Interviewer: The target is the DUF4065 domain-containing protein from Vibrio anguillarum.

Target sequence: MSESVNDVCDYVIDKVTDSGESLSNLKLQKLVYYVQAWYLAFENSSLCDEKFEAWVHGPVSRALFNRFASDKSLYSDIYRSDMRDGFTPANLSAEARAHIDRVLSVYAKFSGQQLEDMTHKEDPWVEARSGFEPWERCTNNIDEQTMKRYYASRLNR

Starting minibinder: RRRRERRRREIRRLIRRLRGALRDLDSAHRRIRGPNAREARREKREAIREAEEALAELYAALREAPELSEKEKKKIGYELEDLAPLLEHLQR

Here is the predicted structure of the unmutated complex.
Amino acid sequence: MSESVNDVCDYVIDKVTDSGESLSNLKLQKLVYYVQAWYLAFENSSLCDEKFEAWVHGPVSRALFNRFASDKSLYSDIYRSDMRDGFTPANLSAEARAHIDRVLSVYAKFSGQQLEDMTHKEDPWVEARSGFEPWERCTNNIDEQTMKRYYASRLNR
Amino acid sequence: RRRRERRRREIRRLIRRLRGALRDLDSAHRRIRGPNAREARREKREAIREAEEALAELYAALREAPELSEKEKKKIGYELEDLAPLLEHLQR
């Protein structure tokens, strides 16, 4: 069953801000990316219906960018007040929440810049950028089969 | 040295033009549901055209600027990445 990227996003906001960790829009984008990436690796299917584009800033969900674009840049802080009214964790399945919690336990400690730098070294983003200069805007979708293979291979290292 | 400075000035001018067009676009976009919708839609189309032209000129300038380091080009690329998606968003 596919979850909403906005429910995943709001759950991440809730958990990270509740833990006291800082959260920029950029960091939020990367955390949601890693949620999807690791779900593909563990479960062989997408958690949510969103694709990620291979921006200079690393993987970005267009839907989440558009959601915040009127009031925020990628460098802006994200607060609990930025969650949609009426969101509750019960909007997500228990399995989705457990998965997100596991991903956050590994990645939420990193800054948005650190997470971006990590994605720049990983095959899914690198392959999607094939033929583009480092400074050049690219909106190619990051291939989910590459994400599945790459992150699954990291489990065996 | 002198070519590098001229190129930087060109890029800064184009970025200002892009930012100005995006402000015009945002303003017009907010008014398309108001009493002057026809004028706002016209202004929106003009702002989109100007933003697209400036952005295309910026990427061309980066591509044709061997005098700029890759680090400097990447810094400019980040700035353009902050602006281009906004153009795409406001056209919707």

All structures and effects on binding here are a computer model's predictions, not measurements.

The first step is Y78→F, in the binder's third helix. What happens?

Designer: Predicted binding is weaker. Both rings rest against the target's V56, H57 and E116, but phenylalanine lacks the hydroxyl that hydrogen-bonds to E116. Losing that bond is the likely cost, and the binder keeps Y78.

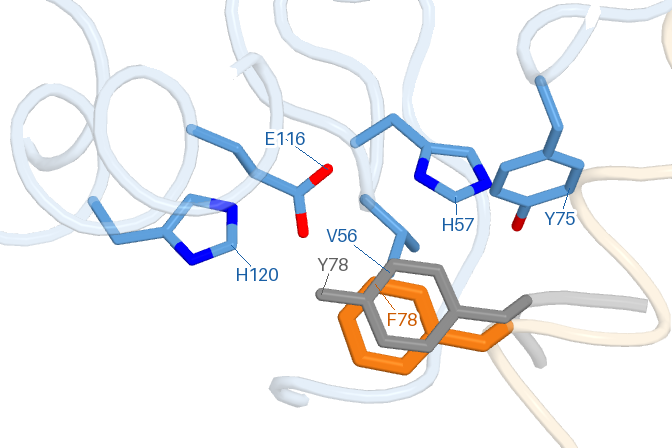
Y78→F, with the old side chain gray, the new one orange, and target residues including V56, H57 and E116 blue. In every panel, a dashed line is a polar contact in that particular model; some don't hold up in repeat predictions, and the text doesn't count them.

Interviewer: What about R92→Q, at the binder's C-terminus?

Designer: Predicted affinity is about the same. Arginine sits near another positive charge, the target's R62, while neutral glutamine only grazes target N66. Any repulsion relieved at this loose end seems to matter little. The starting design remains the running best.

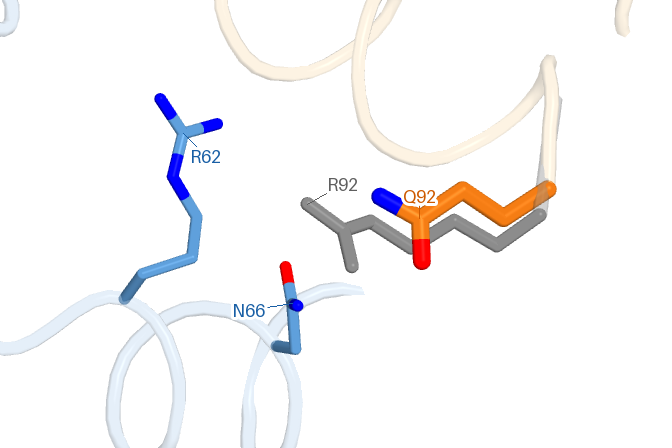
R92→Q beside the target's R62 and N66.

Interviewer: And K74→L, in the third helix?

Designer: This design is more likely to bind, by the model. Lysine only brushes the target's W135, whereas leucine settles against both P134 and W135. A branched nonpolar side chain probably suits the rings of this target loop better than a flexible, charged one. This becomes the running best.

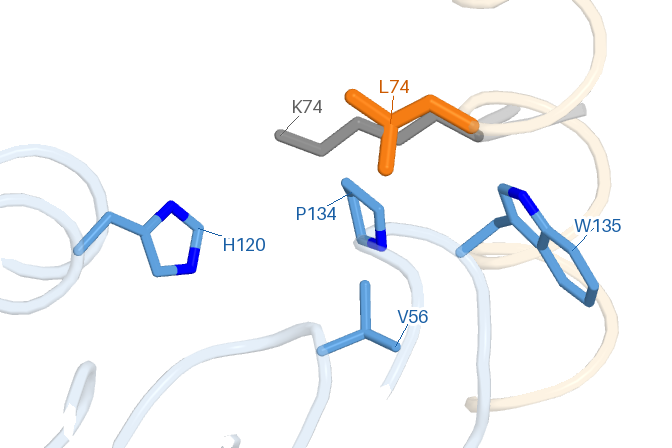
K74→L with the target's P134 and W135.

Interviewer: What comes of adding P85→A and R92→Q together?

Designer: Predicted affinity rises. In the third helix, alanine keeps proline's contacts with target W55 and F65 but leaves R137. At the binder's tip, arginine's faint contact with target N66 disappears. Binder E81 also gains a hydrogen bond to the backbone of target H57.

Proline lacks the backbone hydrogen a regular helix needs, so alanine may steady this stretch. R92→Q made little difference earlier, which points toward alanine, though P85→A is not tested alone. Both substitutions join L74 in the running best.

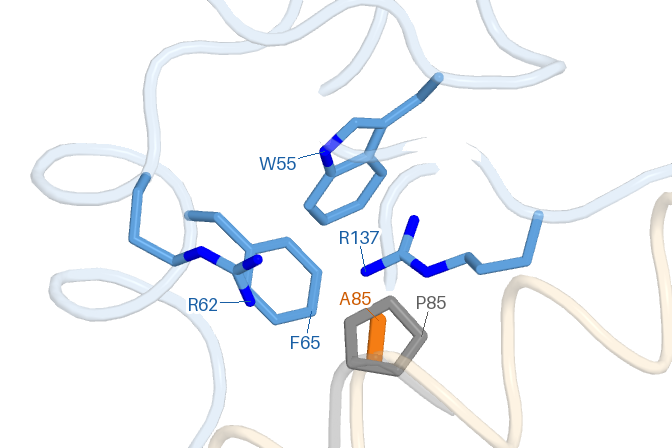
P85→A among the target's W55, F65 and R137.

Interviewer: How does D82→E, in the same helix, compare?

Designer: The model finds it about as likely to bind. Aspartate hydrogen-bonds to the target's H57 and Y75. The longer glutamate instead lies against target S73 and L74, bonding to the latter's backbone. Binder E81 gains a hydrogen bond to target H57, while binder A84 loses touch with target R137. These trades may cancel out, and D82 stays.

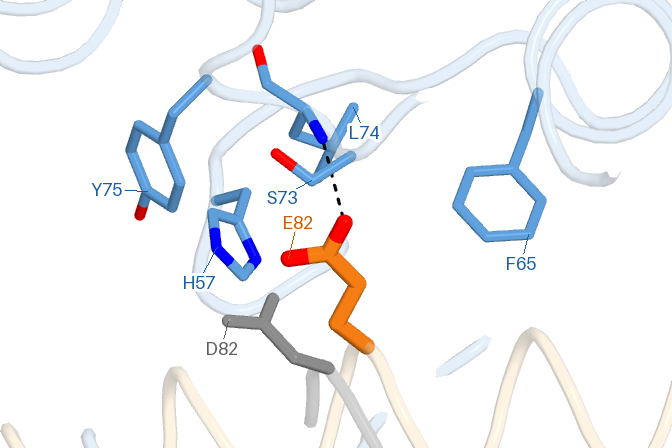
D82→E with the target's H57, S73, L74 and Y75.

Interviewer: Suppose the third helix takes A85→L and E88→Y.

Designer: Predicted affinity falls. Leucine meets the same target residues as alanine, W55 and F65. Tyrosine lies against target R62, F65 and N66 and hydrogen-bonds to N66, but gives up glutamate's salt bridges to R62 and R137. Binder H89 also loses its hold on N66. The lost charge pairing may matter, though the two substitutions cannot be separated. Neither is kept.

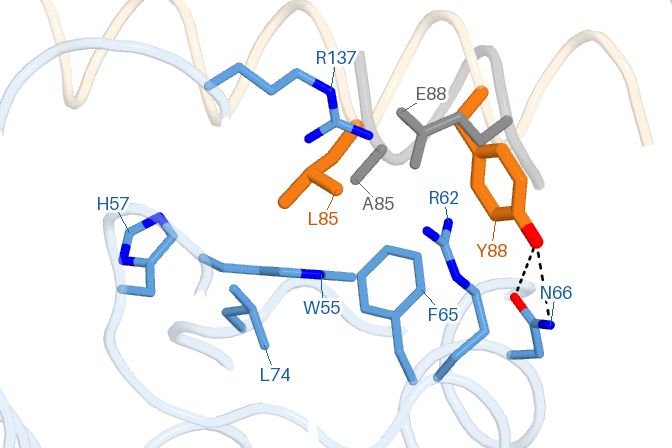
A85→L and E88→Y near the target's W55, R62, F65, N66 and R137.

Interviewer: Back at binder position 78, what does Y78→D do?

Designer: It weakens predicted binding. The short aspartate hardly reaches the target's V56, H57 and Y75, so the ring's packing and the bond to target E116 are gone. Binder D82 also stops resting against Y75. Together with the phenylalanine result, this suggests the site favors a hydroxyl held at tyrosine's reach. Y78 stays.

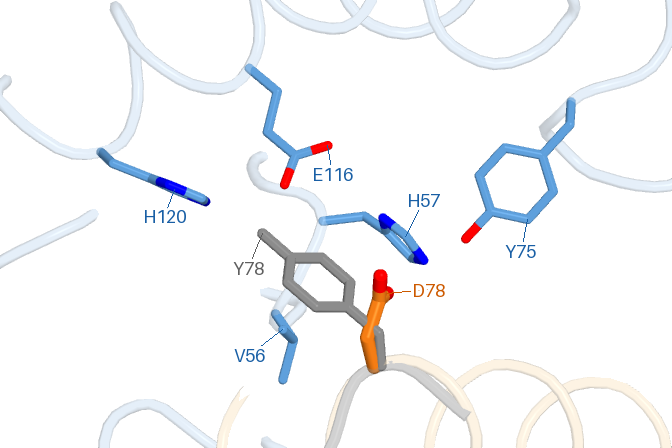
Y78→D with the target's V56, H57, Y75 and E116.

Interviewer: And K73→L, early in the third helix?

Designer: Predicted affinity holds roughly steady. Either side chain leans on the target's W135, so lysine's hydrocarbon stem may already supply what leucine offers. The running best retains K73.

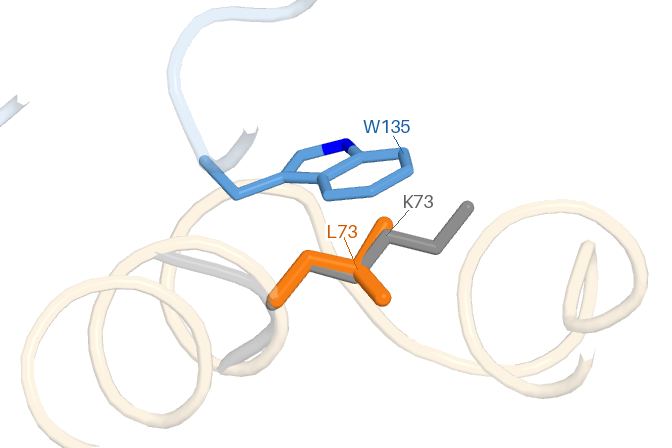
K73→L beside the target's W135.

Interviewer: In the binder's second helix, how does R63→L fare?

Designer: There is little change in predicted binding. Leucine preserves the contact with target W135 but drops the salt bridge to E136. That bridge may contribute little, or leucine may compensate for it. R63 stays.

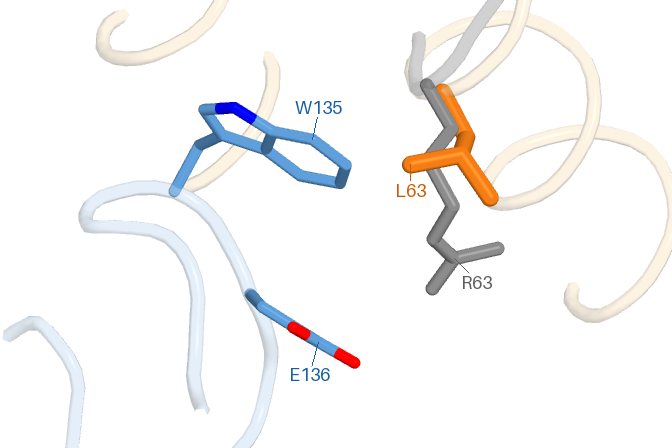
R63→L with the target's W135 and E136.

Interviewer: What about E70→L with K73→D, near the start of the third helix?

Designer: By the model, that design is less likely to bind. Leucine removes a negative charge near the target's E133 but finds no lasting partner. Aspartate still touches target W135, while binder A84 loses contact with target R137. The contacts don't clearly explain the drop, although aspartate is generally a poor helix former. The pair is set aside.

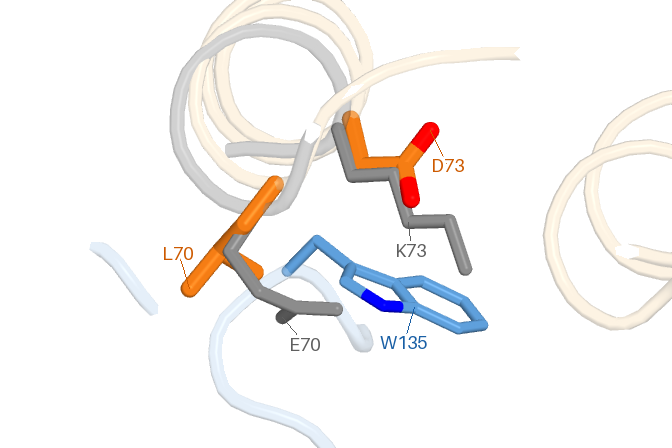
E70→L and K73→D with the target's W135.

Interviewer: The next step combines G77→I and E88→Q in that helix. What is the outcome?

Designer: Predicted binding is far weaker. Beforehand, glycine lightly touches the target's W135, and glutamate pairs with its R62 and R137. Afterward, the model cannot place the binder reliably, so there are no new contacts to interpret. Added bulk at 77, lost charge at 88, or both could be responsible. Neither substitution carries forward.

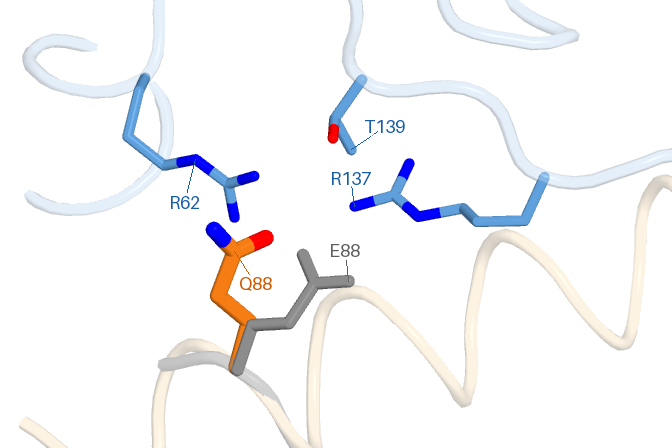
E88→Q, with the variant laid onto the earlier design's pose, near the target's R62, R137 and T139.

Interviewer: How about Y59→E in the second helix, together with E88→D?

Designer: Predicted affinity falls. Tyrosine lies against the target's W135 and R137, and glutamate replaces that packing with a salt bridge to R137. The shorter aspartate at 88 bridges only to target R62. Binder E81 loses its packing and salt bridge with R137, and binder D82 its packing with target Y75.

New contacts, from binder L80 to target R137 and binder H89 to target S70, apparently do not make up the difference. Neither substitution can be blamed alone, and the running best stands.

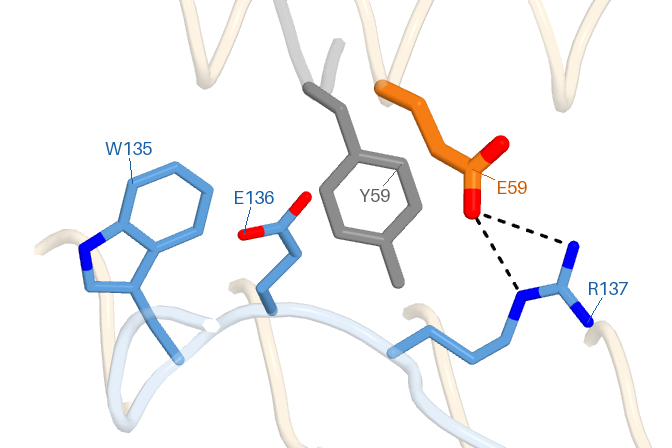
Y59→E beside the target's W135, E136 and R137.

Interviewer: What does A85→W do on its own?

Designer: It makes the design less likely to bind, by the model. Tryptophan keeps the target's W55 and F65 and also reaches R62, R137 and T139. However, binder Y59 and E81 both lose contact with R137, including E81's salt bridge. The large ring seems to disrupt more useful interactions than it adds, so alanine stays.

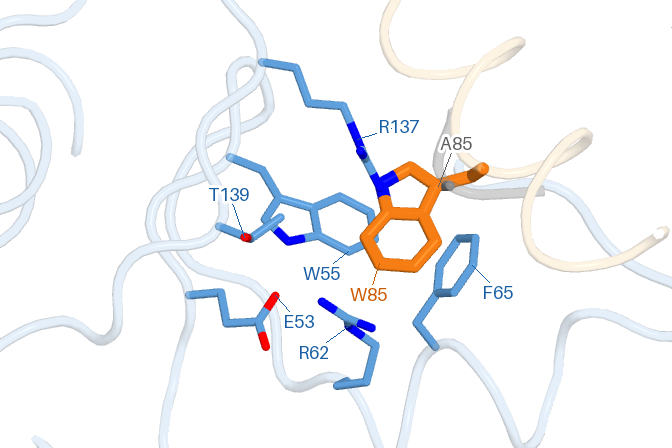
A85→W among the target's W55, R62, F65, R137 and T139.

Interviewer: And G77→Y on its own?

Designer: Predicted affinity falls sharply. Tyrosine presses against target W135, which glycine only skims, but binder Y59 and L62 lose that tryptophan, and Y59 also loses target R137. Binder Y78, E81 and D82 pick up contacts with target L74, H57 and F65, respectively. Glycine probably leaves room for W135 to nestle against the second helix, which would also fit the isoleucine variant. G77 remains.

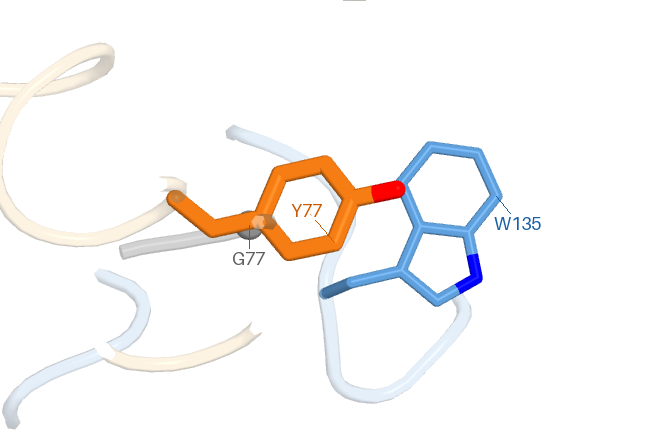
G77→Y beside the target's W135.

Interviewer: What happens with E81→W and E88→Q, both in the third helix?

Designer: The design is far less likely to bind, by the model, and it adopts a different pose. E81 ordinarily hydrogen-bonds to the backbone of target V56 and H57 and pairs with R137. Tryptophan instead lies among target W55, H57, V60, F65 and L74. Glutamine at 88 meets target Y75 in place of the arginines. Removing both acids plausibly undoes the anchoring around R137, but their shares are unknown. Neither substitution is kept.

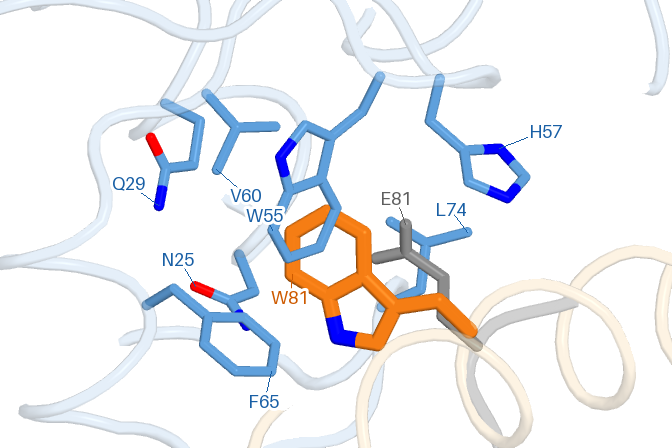
E81→W, with the old binder laid onto the new pose, near the target's W55, H57, V60, F65 and L74.

Interviewer: Which design is best overall?

Designer: The one carrying K74→L, P85→A and R92→Q. Its predicted binding is far stronger than the starting design's, and the model is confident in its interface.

Its sequence: RRRRERRRREIRRLIRRLRGALRDLDSAHRRIRGPNAREARREKREAIREAEEALAELYAALREAPELSEKEKLKIGYELEDLAALLEHLQQ

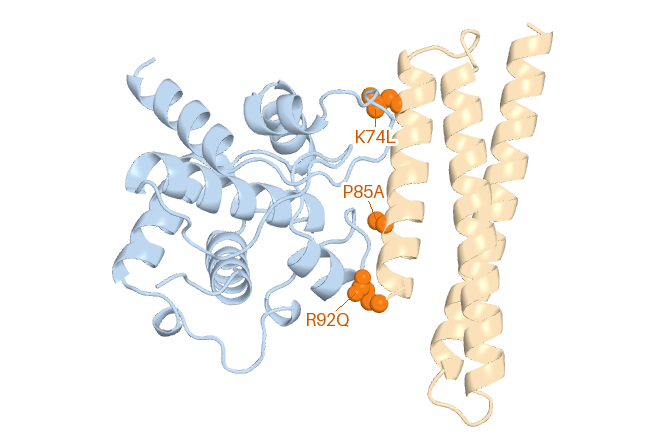
The whole final complex, with the target pale blue, the binder pale orange, and the substituted side chains L74, A85 and Q92 as orange spheres.

Interviewer: So what does this target want from a binder?

Designer: The predictions favor nonpolar surface around the target's W135, supplied by binder Y59, L62 and L74 along with R63 and K73, where leucine does about as well. They favor glycine at binder position 77, apparently to leave that tryptophan room.

Further along the binder, they favor tyrosine at 78 for its bond to target E116, and a small alanine at 85 against target W55 and F65. Glutamates at 81 and 88 appear to anchor target R137, with 81 also holding the V56 and H57 backbone and 88 pairing with R62, though both are only changed in combinations. Either acid serves at binder position 82, and binder H89 adds a hydrogen bond to target N66.

The predictions disfavor bulk at binder positions 77 and 85, losing the hydroxyl at 78, and new contacts that come at the expense of those around the target's W135 and R137.